The target is the ferric uptake regulator (Fur family) from Dethiosulfovibrio.

Target sequence: MDYRRKLNELGLKATPCRKAILQRLAKEGEPMAHCDLESDPELAPFDRVTLYRNLKSMEERKMIHRILGIDGIWRYCIHDEGIVGCPGNHAHLICTECGRMICLKEQPIPNISLPEGWTIRGKQFMGYGICDECNSKKAKDHEED

Starting minibinder: SEEEEEEEKILRKKFKDFMKQLKAFKEFGGEYEEMVEQFLIYARLRTKNEKLLKEFKEKIEKILNQ

Here is the predicted structure of the unmutated complex.
Amino acid sequence: MDYRRKLNELGLKATPCRKAILQRLAKEGEPMAHCDLESDPELAPFDRVTLYRNLKSMEERKMIHRILGIDGIWRYCIHDEGIVGCPGNHAHLICTECGRMICLKEQPIPNISLPEGWTIRGKQFMGYGICDECNSKKAKDHEED
Amino acid sequence: SEEEEEEEKILRKKFKDFMKQLKAFKEFGGEYEEMVEQFLIYARLRTKNEKLLKEFKEKIEKILNQ
């Protein structure tokens, strides 16, 4: 997918770095942290500072948005205008063993009844636990003991 | 114990990743207070090792005060 038009509409130049980040986020389909992006060979030409600066700029212009994990690390995904209130539209899970984050896109965050006079501007639901890959490793280690 | 050592190893790796992002946020004027608060809550969930938690706090403060 060519992101040039969308970037330009948001006031951003379609630099090689911005296009590479967006292509990687689209390929992943799940929120990614800086360390995940740095590990990707397609992003190897760009240093950490350059990656962070572009993530910040694209987030500020709403090309991407960010989700704060329970581990204190921001993760990024492409802004989807079809999902109202990102990241407040659905639940996320984070693995406390490996840091993998997934979006539970089919599970909307529960509605809440507001106290009189309150206005809500967003909701966030973050689950944490152990992912399937890490659970599989633990089951293997337990059997060998 | 071996389990405690493994969990501390995982947590130290996570702290390393956290510090990389924190340093970048500070350098480029990003809002980092929420990151720090959340990481320290997370670290306390992962370990009862007060020496390690103090180490994390001191290293974070050192970066933020430079």

All structures and outcomes here are computed from models of the binding interface, and none has been measured.

The first step changes the binder's glutamine 38 to lysine, and computed binding stays about level. From the second helix, glutamine hydrogen-bonds to the backbone of the target's Ile70 and rests against Ile70 and Gly72. Lysine gives up that bond and lies along Leu68 and Ile70 instead, which may be an even trade. The starting sequence remains the working design.

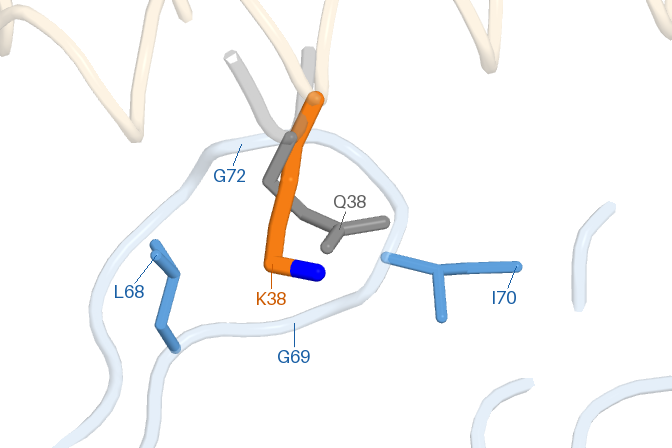
Glutamine 38 to lysine, with the old side chain in gray, the new one in orange, and target residues including Leu68, Ile70 and Gly72 in blue. Here and below, any dashes link polar atoms that lie close in one sampled model; the description keeps to bonds found in a majority of the models.

Next come lysine 20 to phenylalanine and glutamate 27 to asparagine, both in the binder's first helix. The pair is predicted to weaken binding and is dropped. Lys20 sits near the like charge of the target's Arg48, whereas phenylalanine packs against that arginine. Neither residue at position 27 keeps a steady contact here, so the contacts leave the decline unexplained.

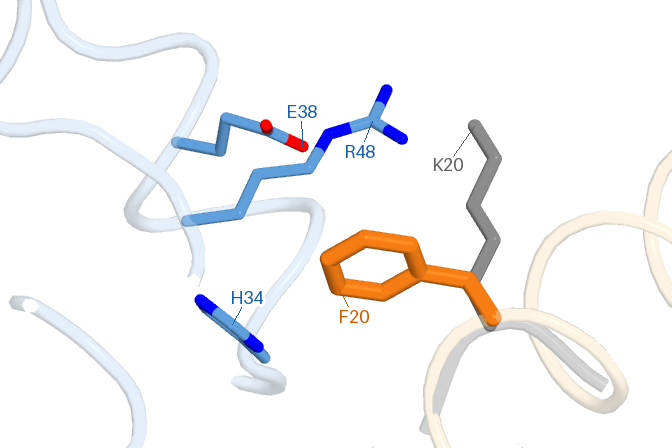
Lysine 20 to phenylalanine, near the target's His34, Glu38 and Arg48.

Changing glutamine 21 to arginine is strongly disfavored by the calculation. This first-helix glutamine nestles among the target's His34, Ile73 and Trp74, hydrogen-bonding to His34 and to the backbone of Trp74. With arginine, the binder cannot be placed reliably on the target. A longer, charged side chain probably fits poorly where a neutral amide can both donate and accept hydrogen bonds. Gln21 stays.

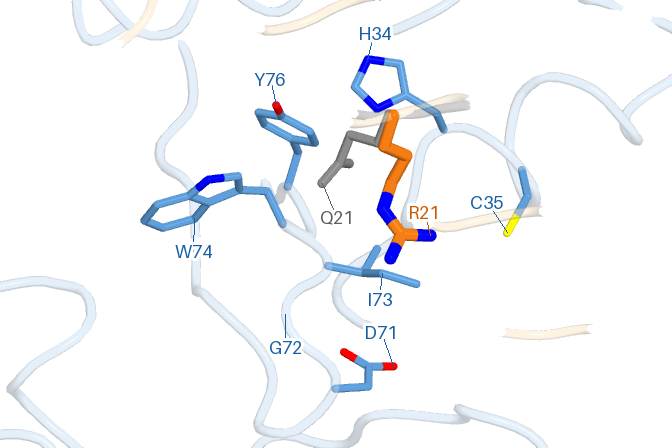
Glutamine 21 to arginine, overlaid on the earlier design's pose beside the target's His34, Ile73 and Trp74.

With phenylalanine 25 to glutamate, one turn further along, computed binding is essentially unchanged. The phenylalanine ring touches the target's Tyr52 and Trp74. Glutamate loses Trp74 but stays against Tyr52 and hydrogen-bonds to it, perhaps making up for the lost aromatic packing. The change is not kept.

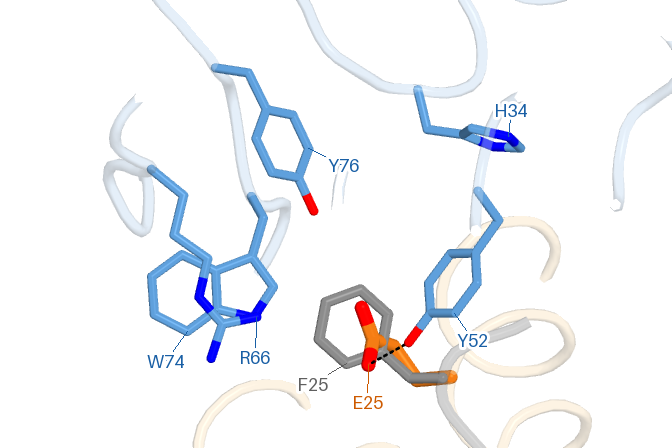
Phenylalanine 25 to glutamate, with the target's Tyr52 and Trp74.

In the second helix, methionine 35 to proline is predicted to strengthen binding. Methionine contacts the target's Trp74, while proline meets Leu68 as well. Meanwhile the binder's Gln21 trades its packing against Trp74 for a hydrogen bond to the backbone of the target's Gly72. Proline usually disrupts a helix but is often tolerated near the start of one, and its compact ring may let the binder settle more snugly on this hydrophobic patch. Pro35 joins the working design.

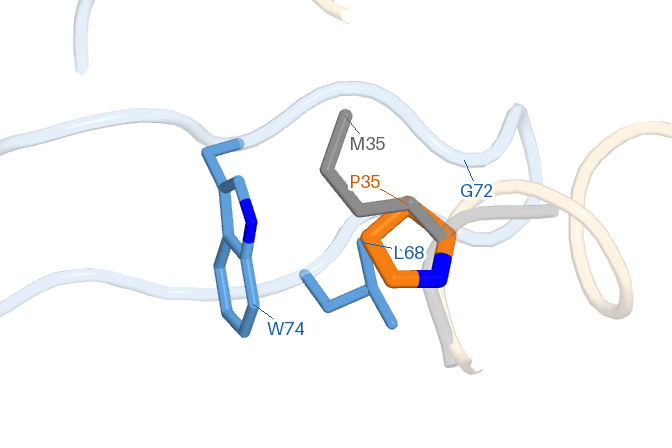
Methionine 35 to proline, beside the target's Leu68, Gly72 and Trp74.

The next step takes tyrosine 42 to arginine, and computed binding goes down sharply. This second-helix tyrosine lies against the target's Ile70 and Asp71 and hydrogen-bonds to the backbone of Thr96. Arginine might seem a natural partner for Asp71, yet the variant has no dependable bound arrangement and is discarded. A positive charge apparently cannot stand in for the ring and its hydroxyl.

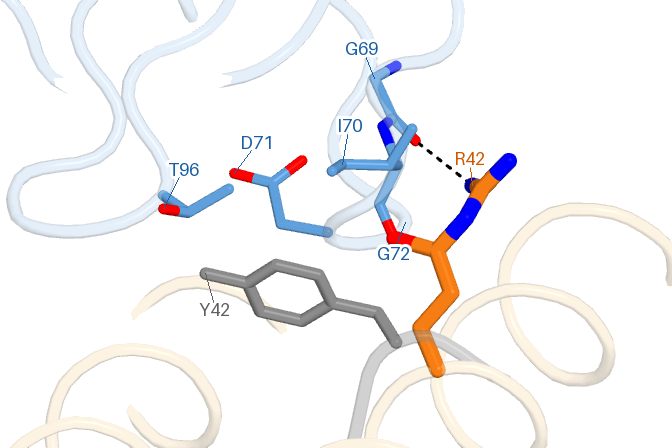
Tyrosine 42 to arginine, near the target's Ile70, Asp71 and Thr96.

At the same position, tyrosine 42 to serine scores far below the working design. Again it is unclear how the binder would dock. Serine keeps a hydroxyl, but is probably too short to cover the target's Ile70 and Asp71 or reach Thr96. Tyr42 is retained.

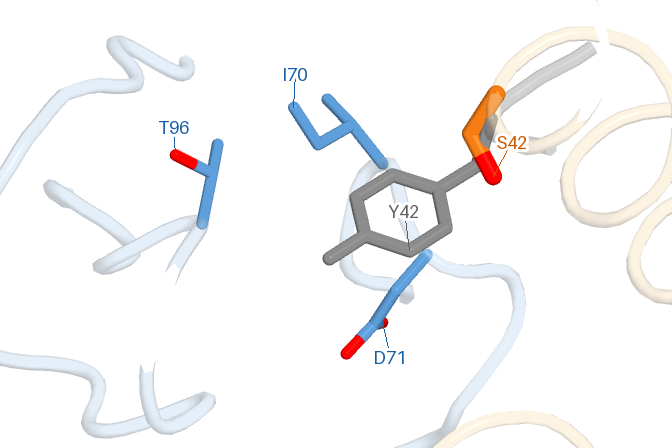
Tyrosine 42 to serine, with the target's Ile70, Asp71 and Thr96.

Back in the first helix, aspartate 17 to leucine is predicted to diminish binding. Aspartate rests on the target's Cys35, and its backbone hydrogen-bonds to His34. Leucine only grazes Cys35 and Ile73. The binder's Gln21, Phe25 and Phe28 pick up some packing, but that seems not to offset a poorer local fit, so Asp17 stays.

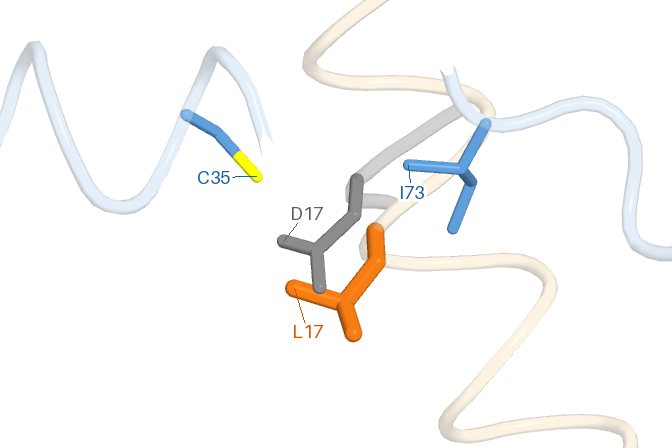
Aspartate 17 to leucine, next to the target's Cys35 and Ile73.

Phenylalanine 18 to glutamine and phenylalanine 28 to glutamine are tried together, and are predicted to weaken binding greatly. In the working design, Phe18 covers the target's Gly72 and Ile73, and Phe28 leans on its Tyr52. Without these first-helix rings, no trustworthy complex emerges. Lost hydrophobic packing is a likely cause, though the blame cannot be assigned to either change alone. Both rings remain.

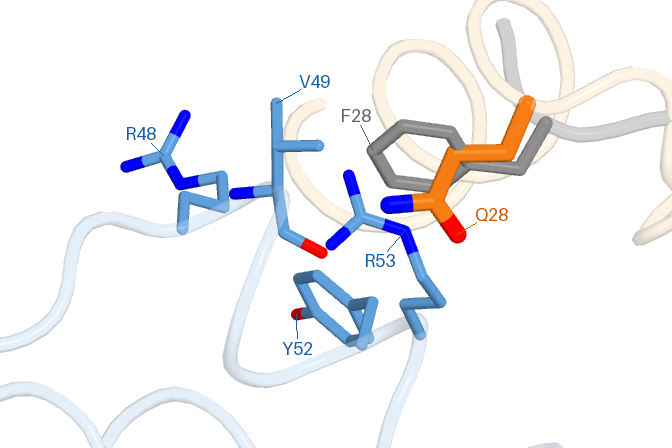
Phenylalanine 28 to glutamine, overlaid on the earlier design's pose near the target's Val49, Tyr52 and Arg53.

Pairing alanine 24 to tyrosine with arginine 46 to threonine leaves computed binding about where it was. In the first helix, alanine touches only the target's Tyr52, while tyrosine also reaches its His34, Glu38 and Arg48 and hydrogen-bonds to the backbones of Arg48 and Tyr52. In the second helix, threonine loses the hold that arginine has on the target's Thr96 and the salt bridge to Glu97. A gain at one end may cancel a loss at the other, but neither change is tested alone, and neither is adopted.

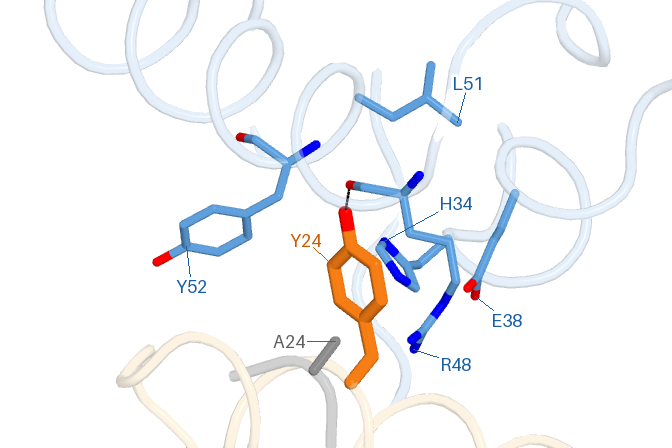
Alanine 24 to tyrosine, among the target's His34, Glu38, Arg48 and Tyr52.

Isoleucine 10 to lysine is neither favored nor disfavored by the calculation. The first-helix isoleucine just brushes the target's Thr96 and Glu97, and lysine forms a salt bridge with Glu97. Such pairs often add little where water competes for the charges, which may be the case here. The working design keeps Ile10.

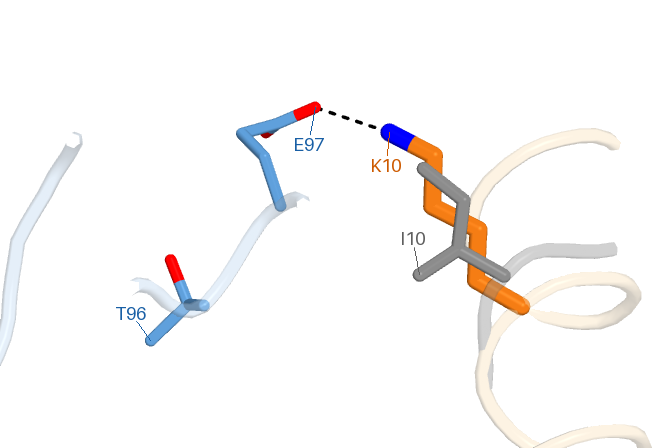
Isoleucine 10 to lysine, beside the target's Thr96 and Glu97.

When a step changes glutamine 21 to serine, computed binding goes down steeply. In the working design, glutamine packs with the target's His34 and Ile73 and hydrogen-bonds to the backbones of Gly72 and Trp74. Serine manages only a faint touch on Ile73, and the binder's Lys14 also loses its salt bridge to the target's Asp71. Together with the arginine result, this suggests that the site needs both the length and the amide of glutamine, which stays.

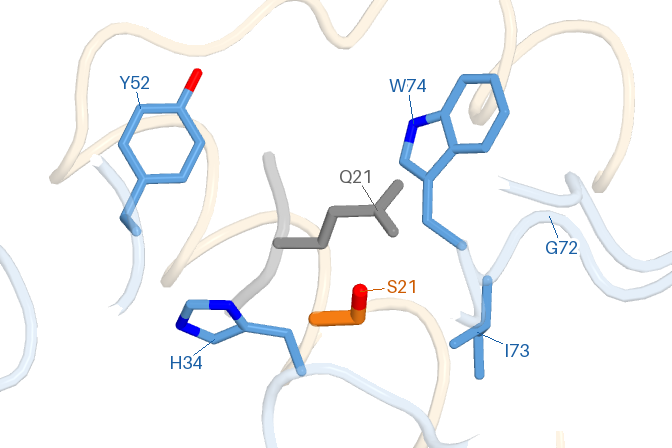
Glutamine 21 to serine, with the target's His34, Gly72, Ile73 and Trp74.

The following step combines lysine 20 to glutamate with proline 35 to glutamine, and scores well below the working design, a large drop. Glu20 forms a salt bridge with the target's Arg48, which lysine hardly reaches. Gln35 packs against and hydrogen-bonds to the target's Trp74 but lacks proline's contact with Leu68. The binder's Gln21 also loses the bond to the target's Gly72 that arrived with proline. Undoing that fit may outweigh the new polar contacts, although Glu20 could share the blame. Both changes are dropped.

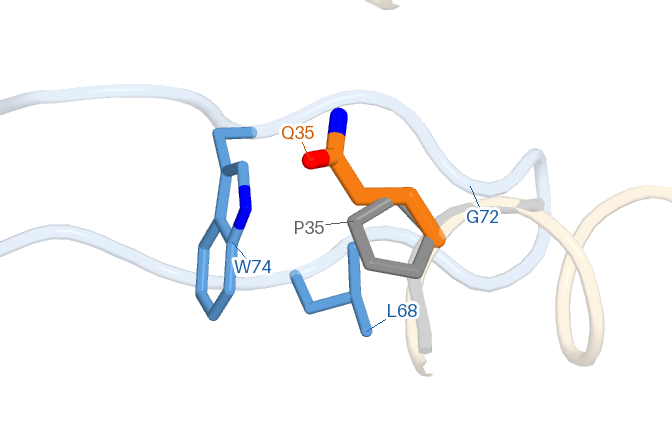
Proline 35 to glutamine, near the target's Leu68, Gly72 and Trp74.

Phenylalanine 39 to tyrosine makes no real difference to computed binding. Either ring, projecting from the second helix, only skims the target's Asp71 and Gly72. The added hydroxyl finds no hydrogen-bond partner on the target, and some new packing by the binder's Lys20 and Gln21 brings no evident benefit. Phe39 remains.

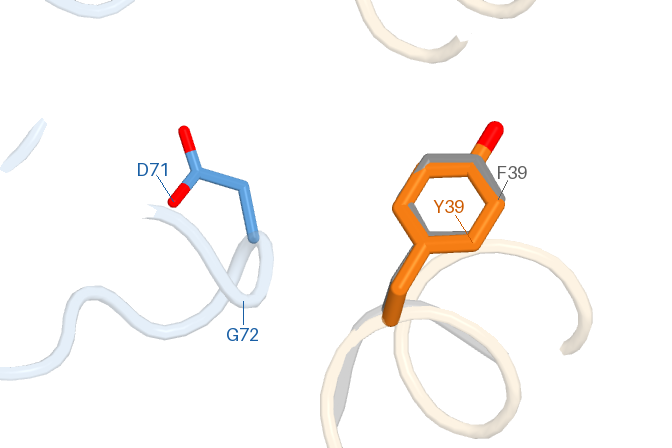
Phenylalanine 39 to tyrosine, beside the target's Asp71 and Gly72.

Alanine 24 to valine, made alongside tyrosine 42 to isoleucine, is heavily disfavored by the calculation and is set aside. Ala24 normally meets the target's Tyr52, and Tyr42 spans its Ile70, Asp71 and Thr96, but this variant's position on the target is uncertain. The earlier changes at position 42 make the missing tyrosine the main suspect, without clearing the valine.

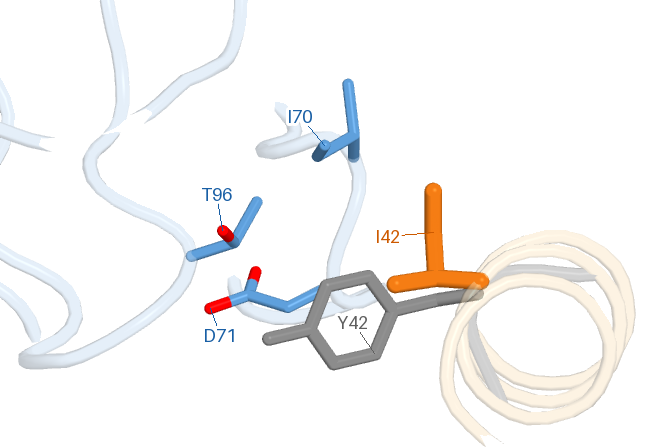
Tyrosine 42 to isoleucine, overlaid on the earlier design's pose with the target's Ile70, Asp71 and Thr96.

In the first helix, lysine 14 to arginine and phenylalanine 25 to methionine are together predicted to boost binding. Arginine keeps the salt bridge to the target's Asp71 and remains near the like charge of Arg75, but its packing moves from Asp71 and Ile73 to Cys98. Methionine stays on the target's Tyr52 and lets go of Trp74, while the binder's Phe39 settles against the target's Asp71. Arginine's reach or methionine's flexibility could be responsible, and this step cannot separate them. Both enter the working design.

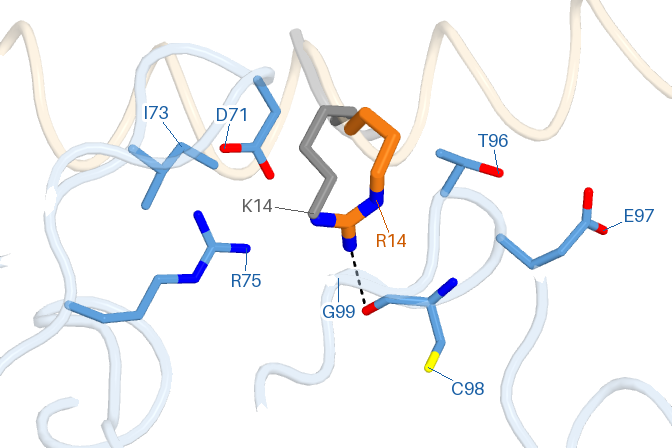
Lysine 14 to arginine, among the target's Asp71, Ile73, Arg75 and Cys98.

Aspartate 17 to valine scores about even with the updated working design. Valine keeps aspartate's contact with the target's Cys35 and adds Ile73, while the binder's Tyr42 loses its hydrogen bond to the backbone of the target's Thr96, and these effects may balance. The earlier leucine result may therefore reflect shape more than hydrophobicity, although the surrounding design differs. Valine is not carried forward.

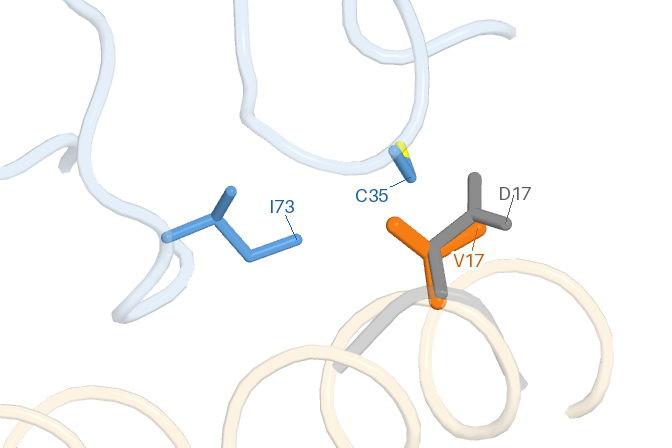
Aspartate 17 to valine, next to the target's Cys35 and Ile73.

The best design overall carries lysine 14 to arginine, phenylalanine 25 to methionine and methionine 35 to proline. Its computed binding is far above that of the starting design, and its interface is predicted with confidence.

Final sequence: SEEEEEEEKILRKRFKDFMKQLKAMKEFGGEYEEPVEQFLIYARLRTKNEKLLKEFKEKIEKILNQ

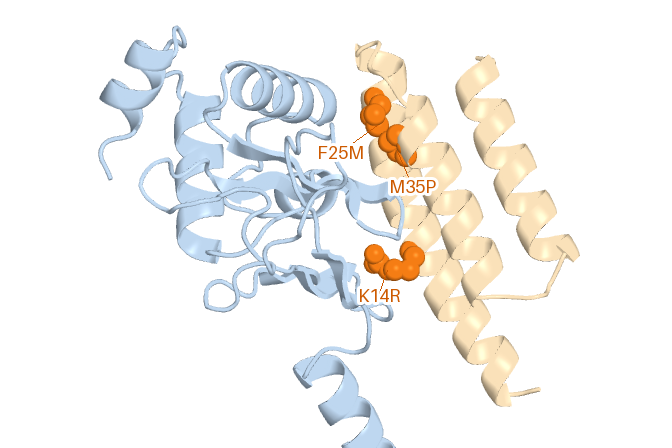
The whole final complex, with the target in pale blue, the binder in pale orange, and the side chains that differ from the start as orange spheres.

For this target, the predictions favor a binder that fits closely along the stretch from Leu68 to Trp74 and hydrogen-bonds to its backbone. The binder's clearest anchors are Gln21, whose amide reaches the backbones of the target's Gly72 and Trp74, and Tyr42, which lies over the target's Ile70 and Asp71 and bonds to the backbone of Thr96. Around them, the calculation prefers a compact proline at binder position 35, against the target's Leu68 and Trp74, and phenylalanines at 18 and 28, at least one of which appears important. It also favors Arg14, salt-bridged to the target's Asp71, in combination with Met25 on the target's Tyr52.

Binder positions 10, 25, 38 and 39 each tolerate an alternative, and position 17 accepts valine, though leucine is disfavored. The predictions argue against replacing Gln21 or Tyr42, making both Phe18 and Phe28 polar, or counting on an extra salt bridge to raise computed binding, especially at the expense of close packing.